# Reshaping a Nanobody Interface on a DUF306 Domain-Containing Protein

The target was a DUF306 domain-containing protein from the Bacteroidota/Chlorobiota group; the sequence used may be only one domain of it. The binder was a nanobody of 120 residues, numbered sequentially along the chain.

Target sequence: MKKVLLILIIAGLYACNSENPIEPEKKINYSGEYQTNYQEIQTVILYMYHDGKMSLTGTGNWNGLTFNFQGTVMDKHAILNFSLKKTSLGDLEGTIDGFFDDEGKLLAGGYMLRNEYNILQNAVSFKLVAKANTY

Starting design: QVQLQESGGGLVQPGGSLRLSCTASESDDSIKVVGWYRQISGKERELVARIFSKSGSTDYSDSVKGRFTITRDNTKNTVYLQMNSLKRGDTAVYYCNAVTVKEVFQTNIWGQGTQVTVSS

Co-folded model of the target and the binder:
């Protein structure tokens, strides 16, 4: 009785332990507030929602201009698309293209702004830092 | 369009001092940060020091901390780089830079450069 129970426990433990340690891809959810690392140069704030898969969506503020954005993340590579209305150069189409770090605390890359004729108006490297909790 | 005029470069012995000046052609509220970069022969342009327009906060490269001081005189639209305890490795062309932001558009304005040579 006790010997059979011990054998089953050992076999159960070996069956559970015969799997390699699960090394699931680290699942980072990128939802949160992101802002430019030098607010005095540019004030860009993104309120980002990540569906836990490939979708990134949200709203942003760029020096007082509000906008919506949508895009994707794949292997830490984020591409966000948005429109800025009624700028001094008219309506602009924007893309943020960057990479999250391993912890989802930094998005490093750049942005491009194009006019209605798809002509590049501005392209700048910048970094967006996730807002830390203040505990 | 704002232009930057540098002055104050020259030849100096090791341990000597120089003060660089960078004067903007006019006041411009779109200027967010003014700084000094240098290009050592055979290397890429690197940050030396910068000063933020609103806060007055400063950044220095590690190679110049404690020896160089950046300051601003708003009444003269001028930024200064006081360079003390100069070393041969400080020999470079020094460039003034201003970063401007209008709406969402960020641009750089560069001066023409001034040579600093540290030699005995």
């Amino acid at each position: 009785m006790k010997k059979v129970l011990l054998i089953l426990i050992i076999a159960g433990l070996y069956a559970c332990n015969s799997e390699n340690p699960i090394e699931p891809e680290k699942k980072i959810n990128y939802s949160g507030e992101y802002q430019t690392n030098y607010q005095e140069i540019q004030t860009v704030i993104l309120y980002m929602y990540h569906d836990g898969k490939m979708s990134l969506t949200g709203t942003g503020n760029w020096n007082g201009l509000t906008f919506n954005f949508q895009g994707t993340v794949m292997d830490k590579h984020a591409i966000l698309n948005f429109s800025l209305k009624k700028t001094s150069l008219g309506d602009l189409e924007g893309t943020i293209d960057g990479f999250f770090d391993d912890e989802g605390k930094l998005l490093a890359g750049g942005y491009m702004l194009r006019n209605e004729y798809n002509i590049l108006q501005n392209a700048v490297s910048f970094k967006l830092v996730a807002k830390a909790n203040t505990y | 369009q704002v232009q930057l005029q540098e002055s104050g470069g020259g030849l100096v012995q090791p341990g000597g001092s120089l003060r660089l000046s960078c004067t903007a052609s006019e006041s411009d509220d779109s200027i967010k940060v003014v700084g000094w970069y240098r290009q050592i022969s055979g290397k890429e342009r690197e940050l030396v020091a910068r000063i933020f327009s609103k806060s007055g906060s400063t950044d220095y490269s590690d190679s110049v901390k404690g020896r160089f001081t950046i300051t601003r005189d708003n009444t003269k639209n001028t930024v200064y780089l006081q360079m003390n305890s100069l070393k041969r490795g400080d020999t470079a062309v020094y460039y003034c830079n201003a970063v401007t932001v209008k709406e969402v558009f960020q641009t750089n304005i560069w001066g023409q450069g001034t040579q600093v040579t540290v030699s005995s």

Nothing was measured in the laboratory: the structures were computed, and each effect was called from a structure prediction model's own score for the interface.

In the starting model, the first binding loop (CDR1) placed Lys32 and Val33 against the target's Ile41. In CDR2, Arg50 hydrogen-bonded to the target's Tyr38, Phe52 covered Tyr38, Glu40 and Ile41, and Ser55 bonded to Glu40. CDR3 ran from the target's Ile41 and Gln42 across a greasy patch of Trp62, Leu84 and Leu113, and on to Leu89, Leu92, Asn122 and Val124. Each round below tested its swaps on the template, the best design so far.

## 1. Val33, Glu103 and Val104

The binder bearing tyrosine in place of Val33, asparagine in place of Glu103 and tyrosine in place of Val104 was predicted to stick to the target far worse than the template. Val33 had rested on the target's Ile41, Glu103 had hydrogen-bonded to Asn63 and Ser88, and Val104 had sat among Trp62, Leu84 and Leu113. None of the replacements could be placed with confidence. Two bulky tyrosines may have been too large for the space, but the swaps were not separated. The template stayed as it was.

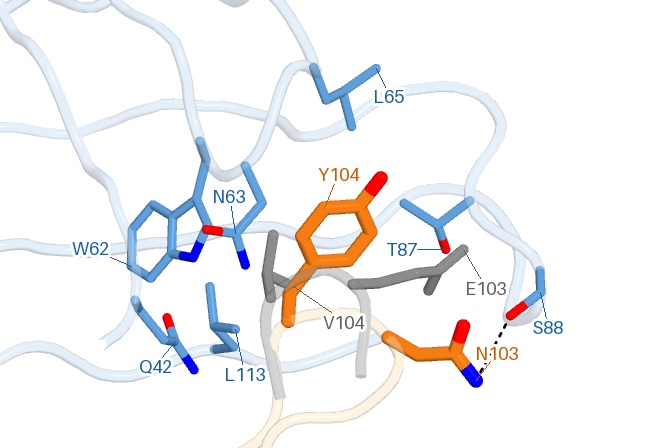
Tyrosine in place of Val104 and asparagine in place of Glu103, with old side chains gray, new ones orange and target residues, including Trp62, Ser88 and Leu113, blue. Only one of the repeated predictions is pictured each time, with dashes for its possible hydrogen bonds; only those that persist from model to model count as bonds in the text.

## 2. Phe52

Tyrosine in place of Phe52 had a predicted consequence for complex formation with the target: a plain loss. In CDR2, Phe52 had lain against the target's Tyr38, Glu40 and Ile41, whereas the model gave Tyr52 no reliable position. The only chemical difference was an added hydroxyl, so a likely reason is that this polar group was poorly accommodated where a bare ring had fitted. Phe52 was kept.

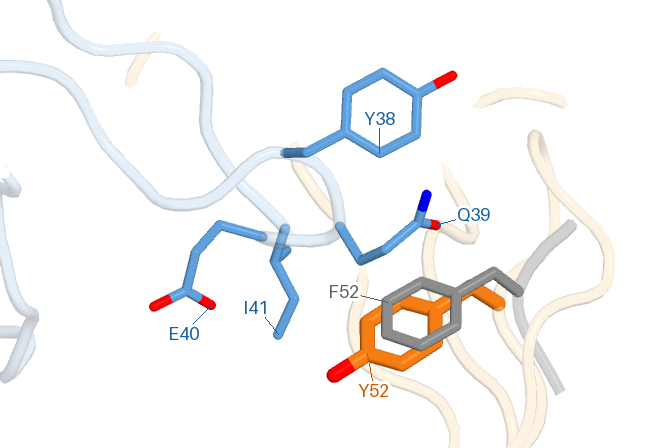
Tyrosine in place of Phe52, shown near the target's Tyr38, Glu40 and Ile41.

## 3. Asp59

Glutamate in place of Asp59 was worth a look, because it was predicted to improve binding to the target, by a plain margin. Asp59, in CDR2, had made only slight contact with the target's Tyr38. Glu59 both hydrogen-bonded to that tyrosine and rested against it. The two side chains carry the same charge, but glutamate is one carbon longer, which probably supplied the missing reach. Glu59 was carried forward into the template.

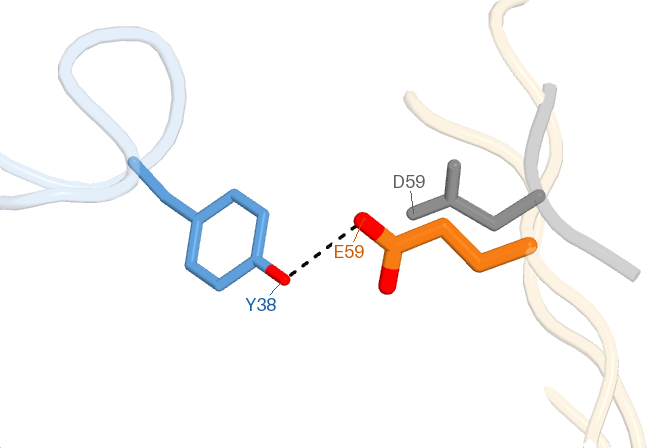
Glutamate in place of Asp59, shown beside the target's Tyr38.

## 4. Phe52, Phe105 and Thr107

The binder bearing tyrosine in place of Phe52, leucine in place of Phe105 and isoleucine in place of Thr107 was predicted to stick to the target far worse than the template. Tyr52 made only weak contact with the target's Tyr38 and Ile41. Leu105 stayed on Leu89 and Asn122, exchanging Leu92 for Gln121, while Ile107 found no lasting partner. Arg50 and Glu59 also lost their hydrogen bonds to Tyr38. Tyr52 had already scored worse alone, so it probably contributed, but the shares of the other two were unresolved. All three swaps were dropped.

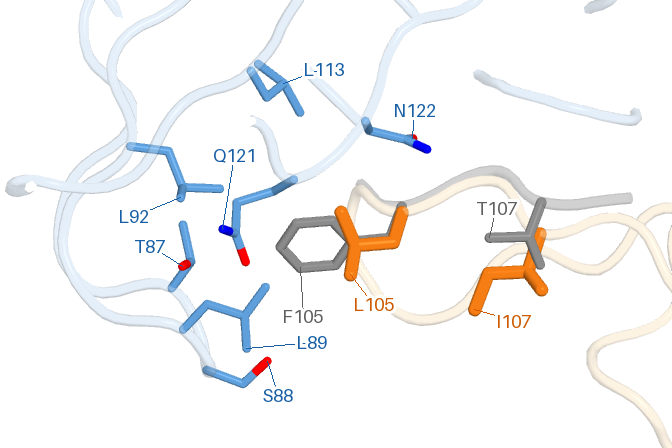
Leucine in place of Phe105 and isoleucine in place of Thr107, with the target's Leu89, Leu92, Gln121 and Asn122 among the residues drawn.

## 5. Val99, Val101 and Glu103

Isoleucine in place of Val99, glutamine in place of Val101 and lysine in place of Glu103 had a predicted consequence for complex formation with the target: a large loss. Val101 had covered the target's Ile41 and Gln42, and the side chain of Glu103 had hydrogen-bonded to Ser88. All three new residues lacked a dependable placement. Lysine reversed the charge at 103 and glutamine put a polar group on a greasy contact; either could have done harm, and the round could not say which. The template was unchanged.

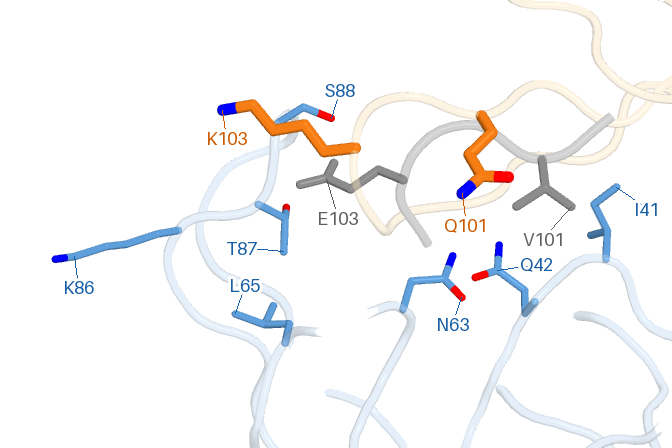
Lysine in place of Glu103 and glutamine in place of Val101, with the target's Ile41, Gln42, Asn63 and Ser88 among the residues drawn.

## 6. Ser53

Alanine in place of Ser53 was worth a look, because it was predicted not to move binding to the target appreciably. Ser53 sat at the fringe of CDR2 and only grazed the target's Glu40; Ala53 did the same. The lost hydroxyl had made no hydrogen bond to the target, which probably explains the small effect. Ser53 was retained.

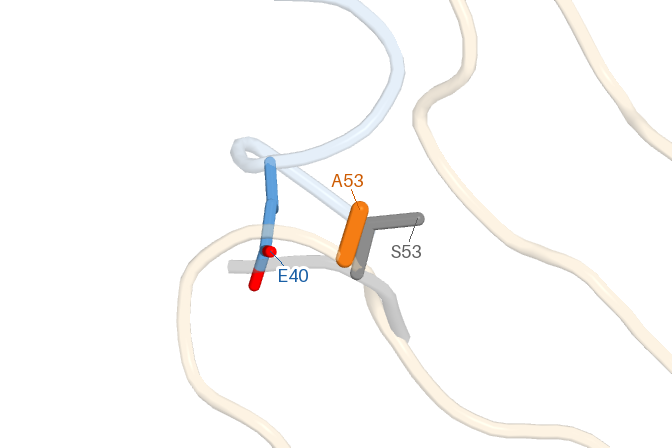
Alanine in place of Ser53, shown near the target's Glu40.

## 7. Thr100

The binder bearing valine in place of Thr100 was predicted to stick to the target about as well as the template. Neither residue had a stable contact with the target, although both lay within CDR3. With no target group nearby to satisfy, exchanging a hydroxyl for a methyl probably mattered little. Thr100 remained in the template.

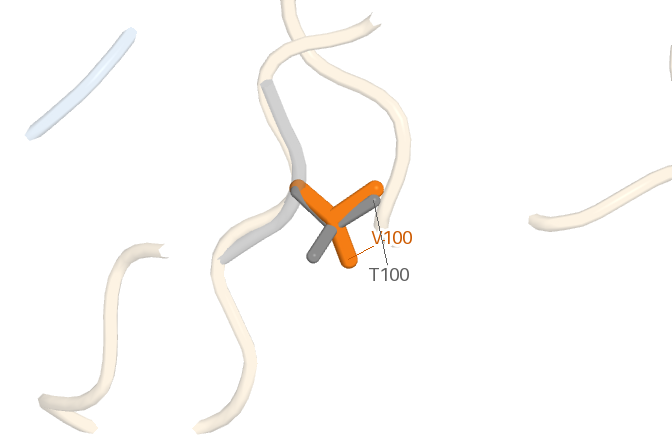
Valine in place of Thr100, with no target residue close enough to be drawn.

## 8. Glu103

Tyrosine in place of Glu103 had a predicted consequence for complex formation with the target: a plain loss. The backbone at 103 kept its hydrogen bond to the target's Asn63, but the side-chain hydrogen bonds to Ser88 and the contact with Thr87 disappeared. Phe105 gained a contact with Gln121, evidently too little to compensate. Tyrosine lacks glutamate's negative charge, and losing that acid is the likeliest reason. Glu103 was kept.

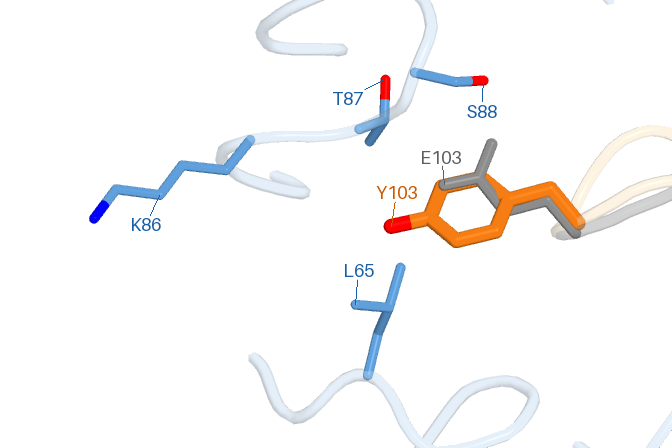
Tyrosine in place of Glu103, shown near the target's Leu65, Lys86, Thr87 and Ser88.

## 9. Gln106

Isoleucine in place of Gln106 was worth a look, because it was predicted to impair binding to the target severely. Gln106, late in CDR3, had used its side chain to hydrogen-bond to the target's Gln42, its backbone to bond to Asn122, and had also touched Val124. Ile106 had no trustworthy position. An isoleucine side chain cannot hydrogen-bond, so the bond to Gln42 could not be replaced, which probably accounts for much of the loss. Gln106 stayed.

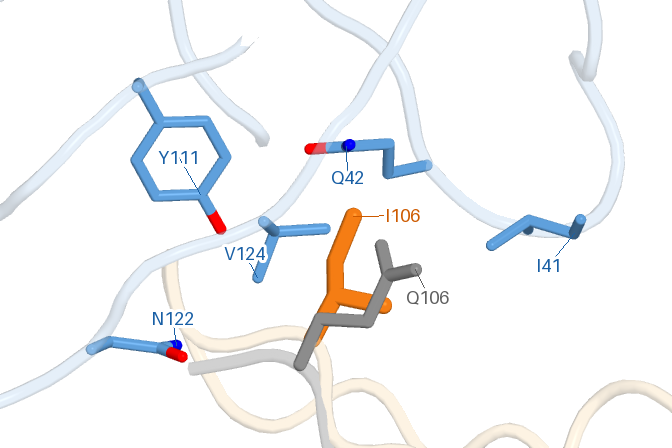
Isoleucine in place of Gln106, with the target's Gln42, Asn122 and Val124 among the residues drawn.

## 10. Ser55

The binder bearing asparagine in place of Ser55 was predicted to stick to the target worse than the template. Ser55 had hydrogen-bonded to the target's Glu40 through both backbone and side chain. Asn55 only skimmed Glu40, and Arg50 lost its contact with Tyr38. Asparagine can also hydrogen-bond, so its larger size is the more probable problem. Ser55 was retained.

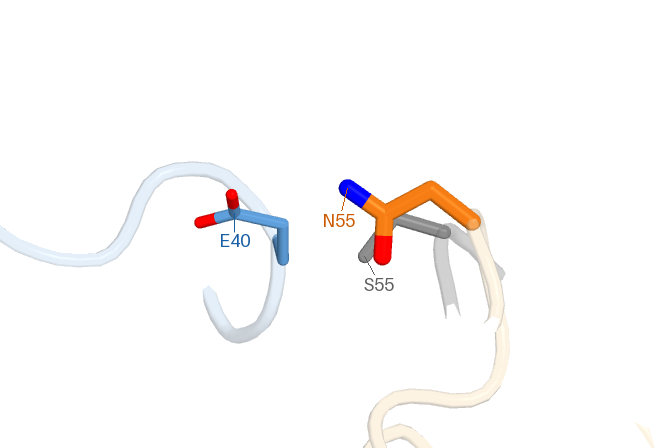
Asparagine in place of Ser55, shown near the target's Glu40.

## 11. Phe105

Leucine in place of Phe105 had a predicted consequence for complex formation with the target: essentially no difference. Phe105 had covered the target's Leu89, Leu92 and Asn122; Leu105 kept Leu89 and Asn122 and touched Gln121 instead of Leu92. Both side chains are greasy, which probably sufficed here without an aromatic ring. The template kept Phe105.

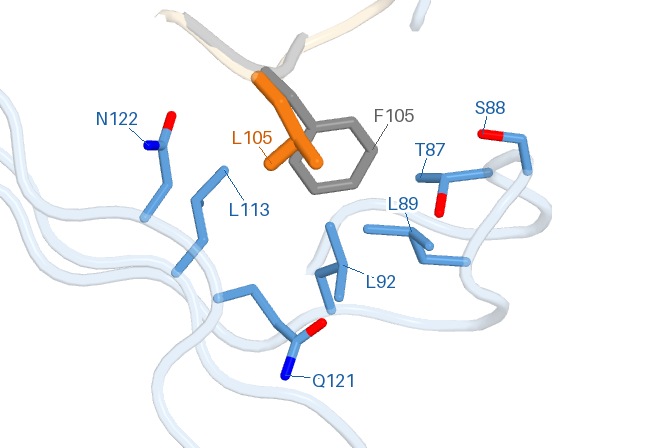
Leucine in place of Phe105, with the target's Leu89, Leu92, Gln121 and Asn122 among the residues drawn.

## 12. Ser55 again

Arginine in place of Ser55 was worth a look, because it was predicted to impair binding to the target, by a plain margin. Its positive charge might have been expected to suit the target's Glu40, yet Arg55 only brushed that residue and both of serine's hydrogen bonds were lost. As with asparagine, bulk is the likely obstacle. Ser55 stayed.

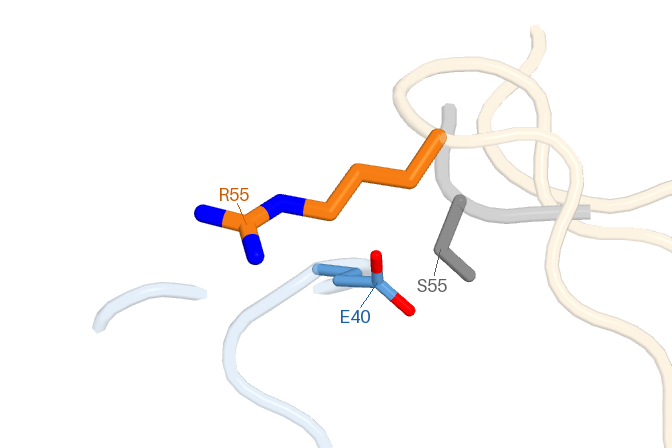
Arginine in place of Ser55, shown near the target's Glu40.

## 13. Phe52 again

The binder bearing leucine in place of Phe52 was predicted to stick to the target far worse than the template. Leu52 still touched the target's Tyr38, Glu40 and Ile41, just as Phe52 had, although Arg50 lost its hydrogen bond to Tyr38. The contacts alone do not explain so large a drop; the missing aromatic ring may. Phe52 was kept.

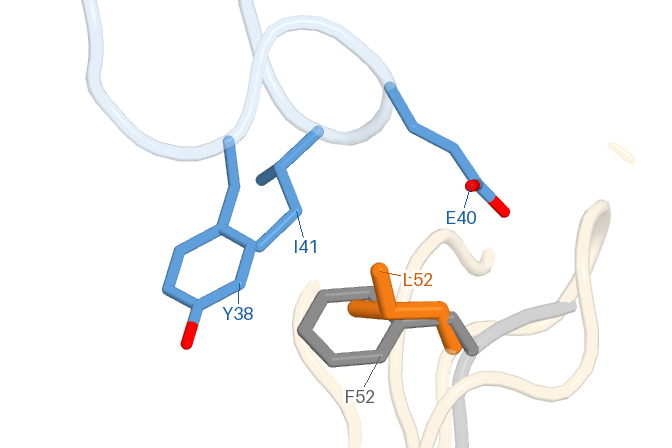
Leucine in place of Phe52, shown near the target's Tyr38, Glu40 and Ile41.

## 14. Val101, Glu103 and Gln106

Asparagine in place of Val101, leucine in place of Glu103 and threonine in place of Gln106 had a predicted consequence for complex formation with the target: a large loss. The template residues had together engaged the target's Ile41, Gln42, Asn63, Thr87, Ser88, Asn122 and Val124, and no replacement was confidently positioned. Leucine removed the acid at 103, a probable contributor given the earlier tyrosine result, but the damage could not be divided. All three swaps were dropped.

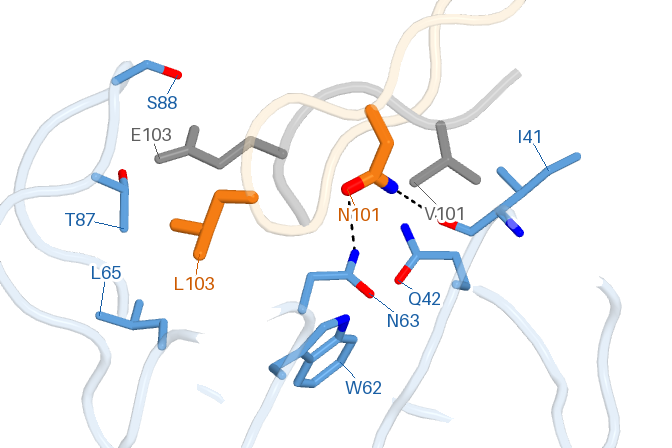
Leucine in place of Glu103 and asparagine in place of Val101, with the target's Ile41, Gln42, Asn63 and Ser88 among the residues drawn.

## 15. Glu59

Leucine in place of Glu59 was worth a look, because it was predicted to impair binding to the target severely. Leu59 kept no steady contact, whereas Glu59 had hydrogen-bonded to the target's Tyr38. Arg50 and Phe52 also lost their contacts with that tyrosine. Leucine has no polar group to offer it, which is the probable root of the loss. Glu59 remained.

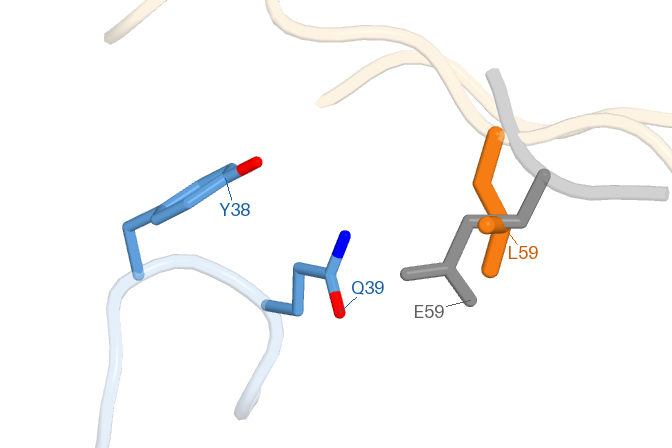
Leucine in place of Glu59, shown near the target's Tyr38 and Gln39.

## 16. Val99, Thr100 and Phe105

The binder bearing isoleucine in place of Val99, valine in place of Thr100 and isoleucine in place of Phe105 was predicted to stick to the target better than the template, by a plain margin. Ile99 settled against the target's Ile41, which Val99 had only grazed. Val100 still touched nothing, and Ile105 kept Leu89 and Asn122 but gave up Leu92. Arg50 lost its contacts with Tyr38. Isoleucine's extra carbon at 99 may have helped, but neither isoleucine was tested alone. All three swaps entered the template.

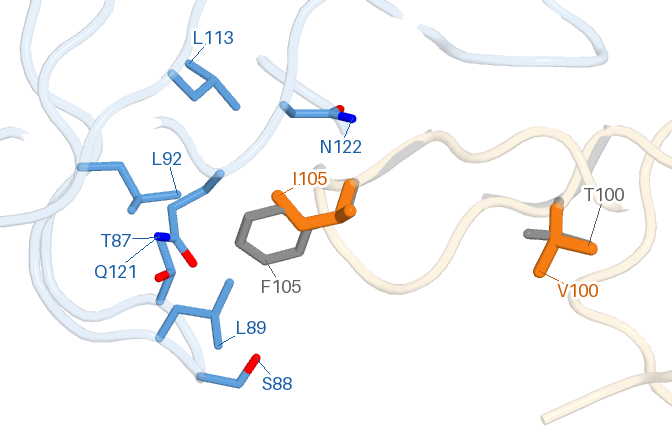
Isoleucine in place of Phe105 and valine in place of Thr100, with the target's Leu89, Leu92, Gln121 and Asn122 among the residues drawn.

## The final design

The last template was the best overall, and was predicted to bind far better than the starting design. It carried Glu59, Ile99, Val100 and Ile105, and its interface was modelled with confidence. Lys54 now also contacted the target's Glu40, while Arg50 no longer featured.

Final design: QVQLQESGGGLVQPGGSLRLSCTASESDDSIKVVGWYRQISGKERELVARIFSKSGSTEYSDSVKGRFTITRDNTKNTVYLQMNSLKRGDTAVYYCNAIVVKEVIQTNIWGQGTQVTVSS

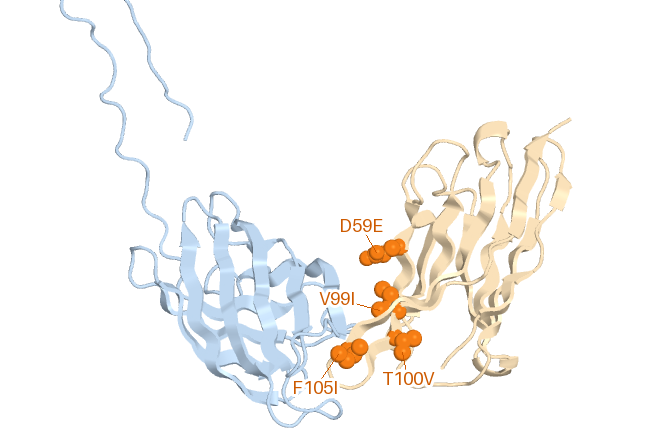
The whole final complex, with the target pale blue, the binder pale orange and the side chains that differ from the start as orange spheres.

## What this target wants from a binder

The predictions favored a binder that treats the target's Tyr38 to Gln42 stretch as a mixed surface. Position 52 wanted a plain aromatic ring: both tyrosine and leucine scored worse. Position 59 wanted an acid long enough to reach Tyr38, with glutamate ahead of aspartate and leucine far behind. Position 55 favored small serine beside Glu40 over asparagine or arginine.

In CDR3, Glu103 was best left alone for its hydrogen bonds to Ser88; tyrosine was worse by itself, and asparagine, lysine and leucine all appeared in combinations that failed. Gln106 should keep its polar side chain for Gln42, since isoleucine cost much; threonine was tried only in company. Greasy residues suited position 105, where leucine matched phenylalanine and isoleucine belonged to an improved trio. Isoleucine at 99 looked promising against Ile41, but it also appeared in a failed combination and was never isolated.

Val33, Val101 and Val104 were changed only in losing groups, so keeping them is the cautious choice rather than a proven need. Positions 53 and 100 tolerated small changes. The clearest things to avoid were bulk at 55, and greasy side chains where Glu59 and Gln106 made their hydrogen bonds.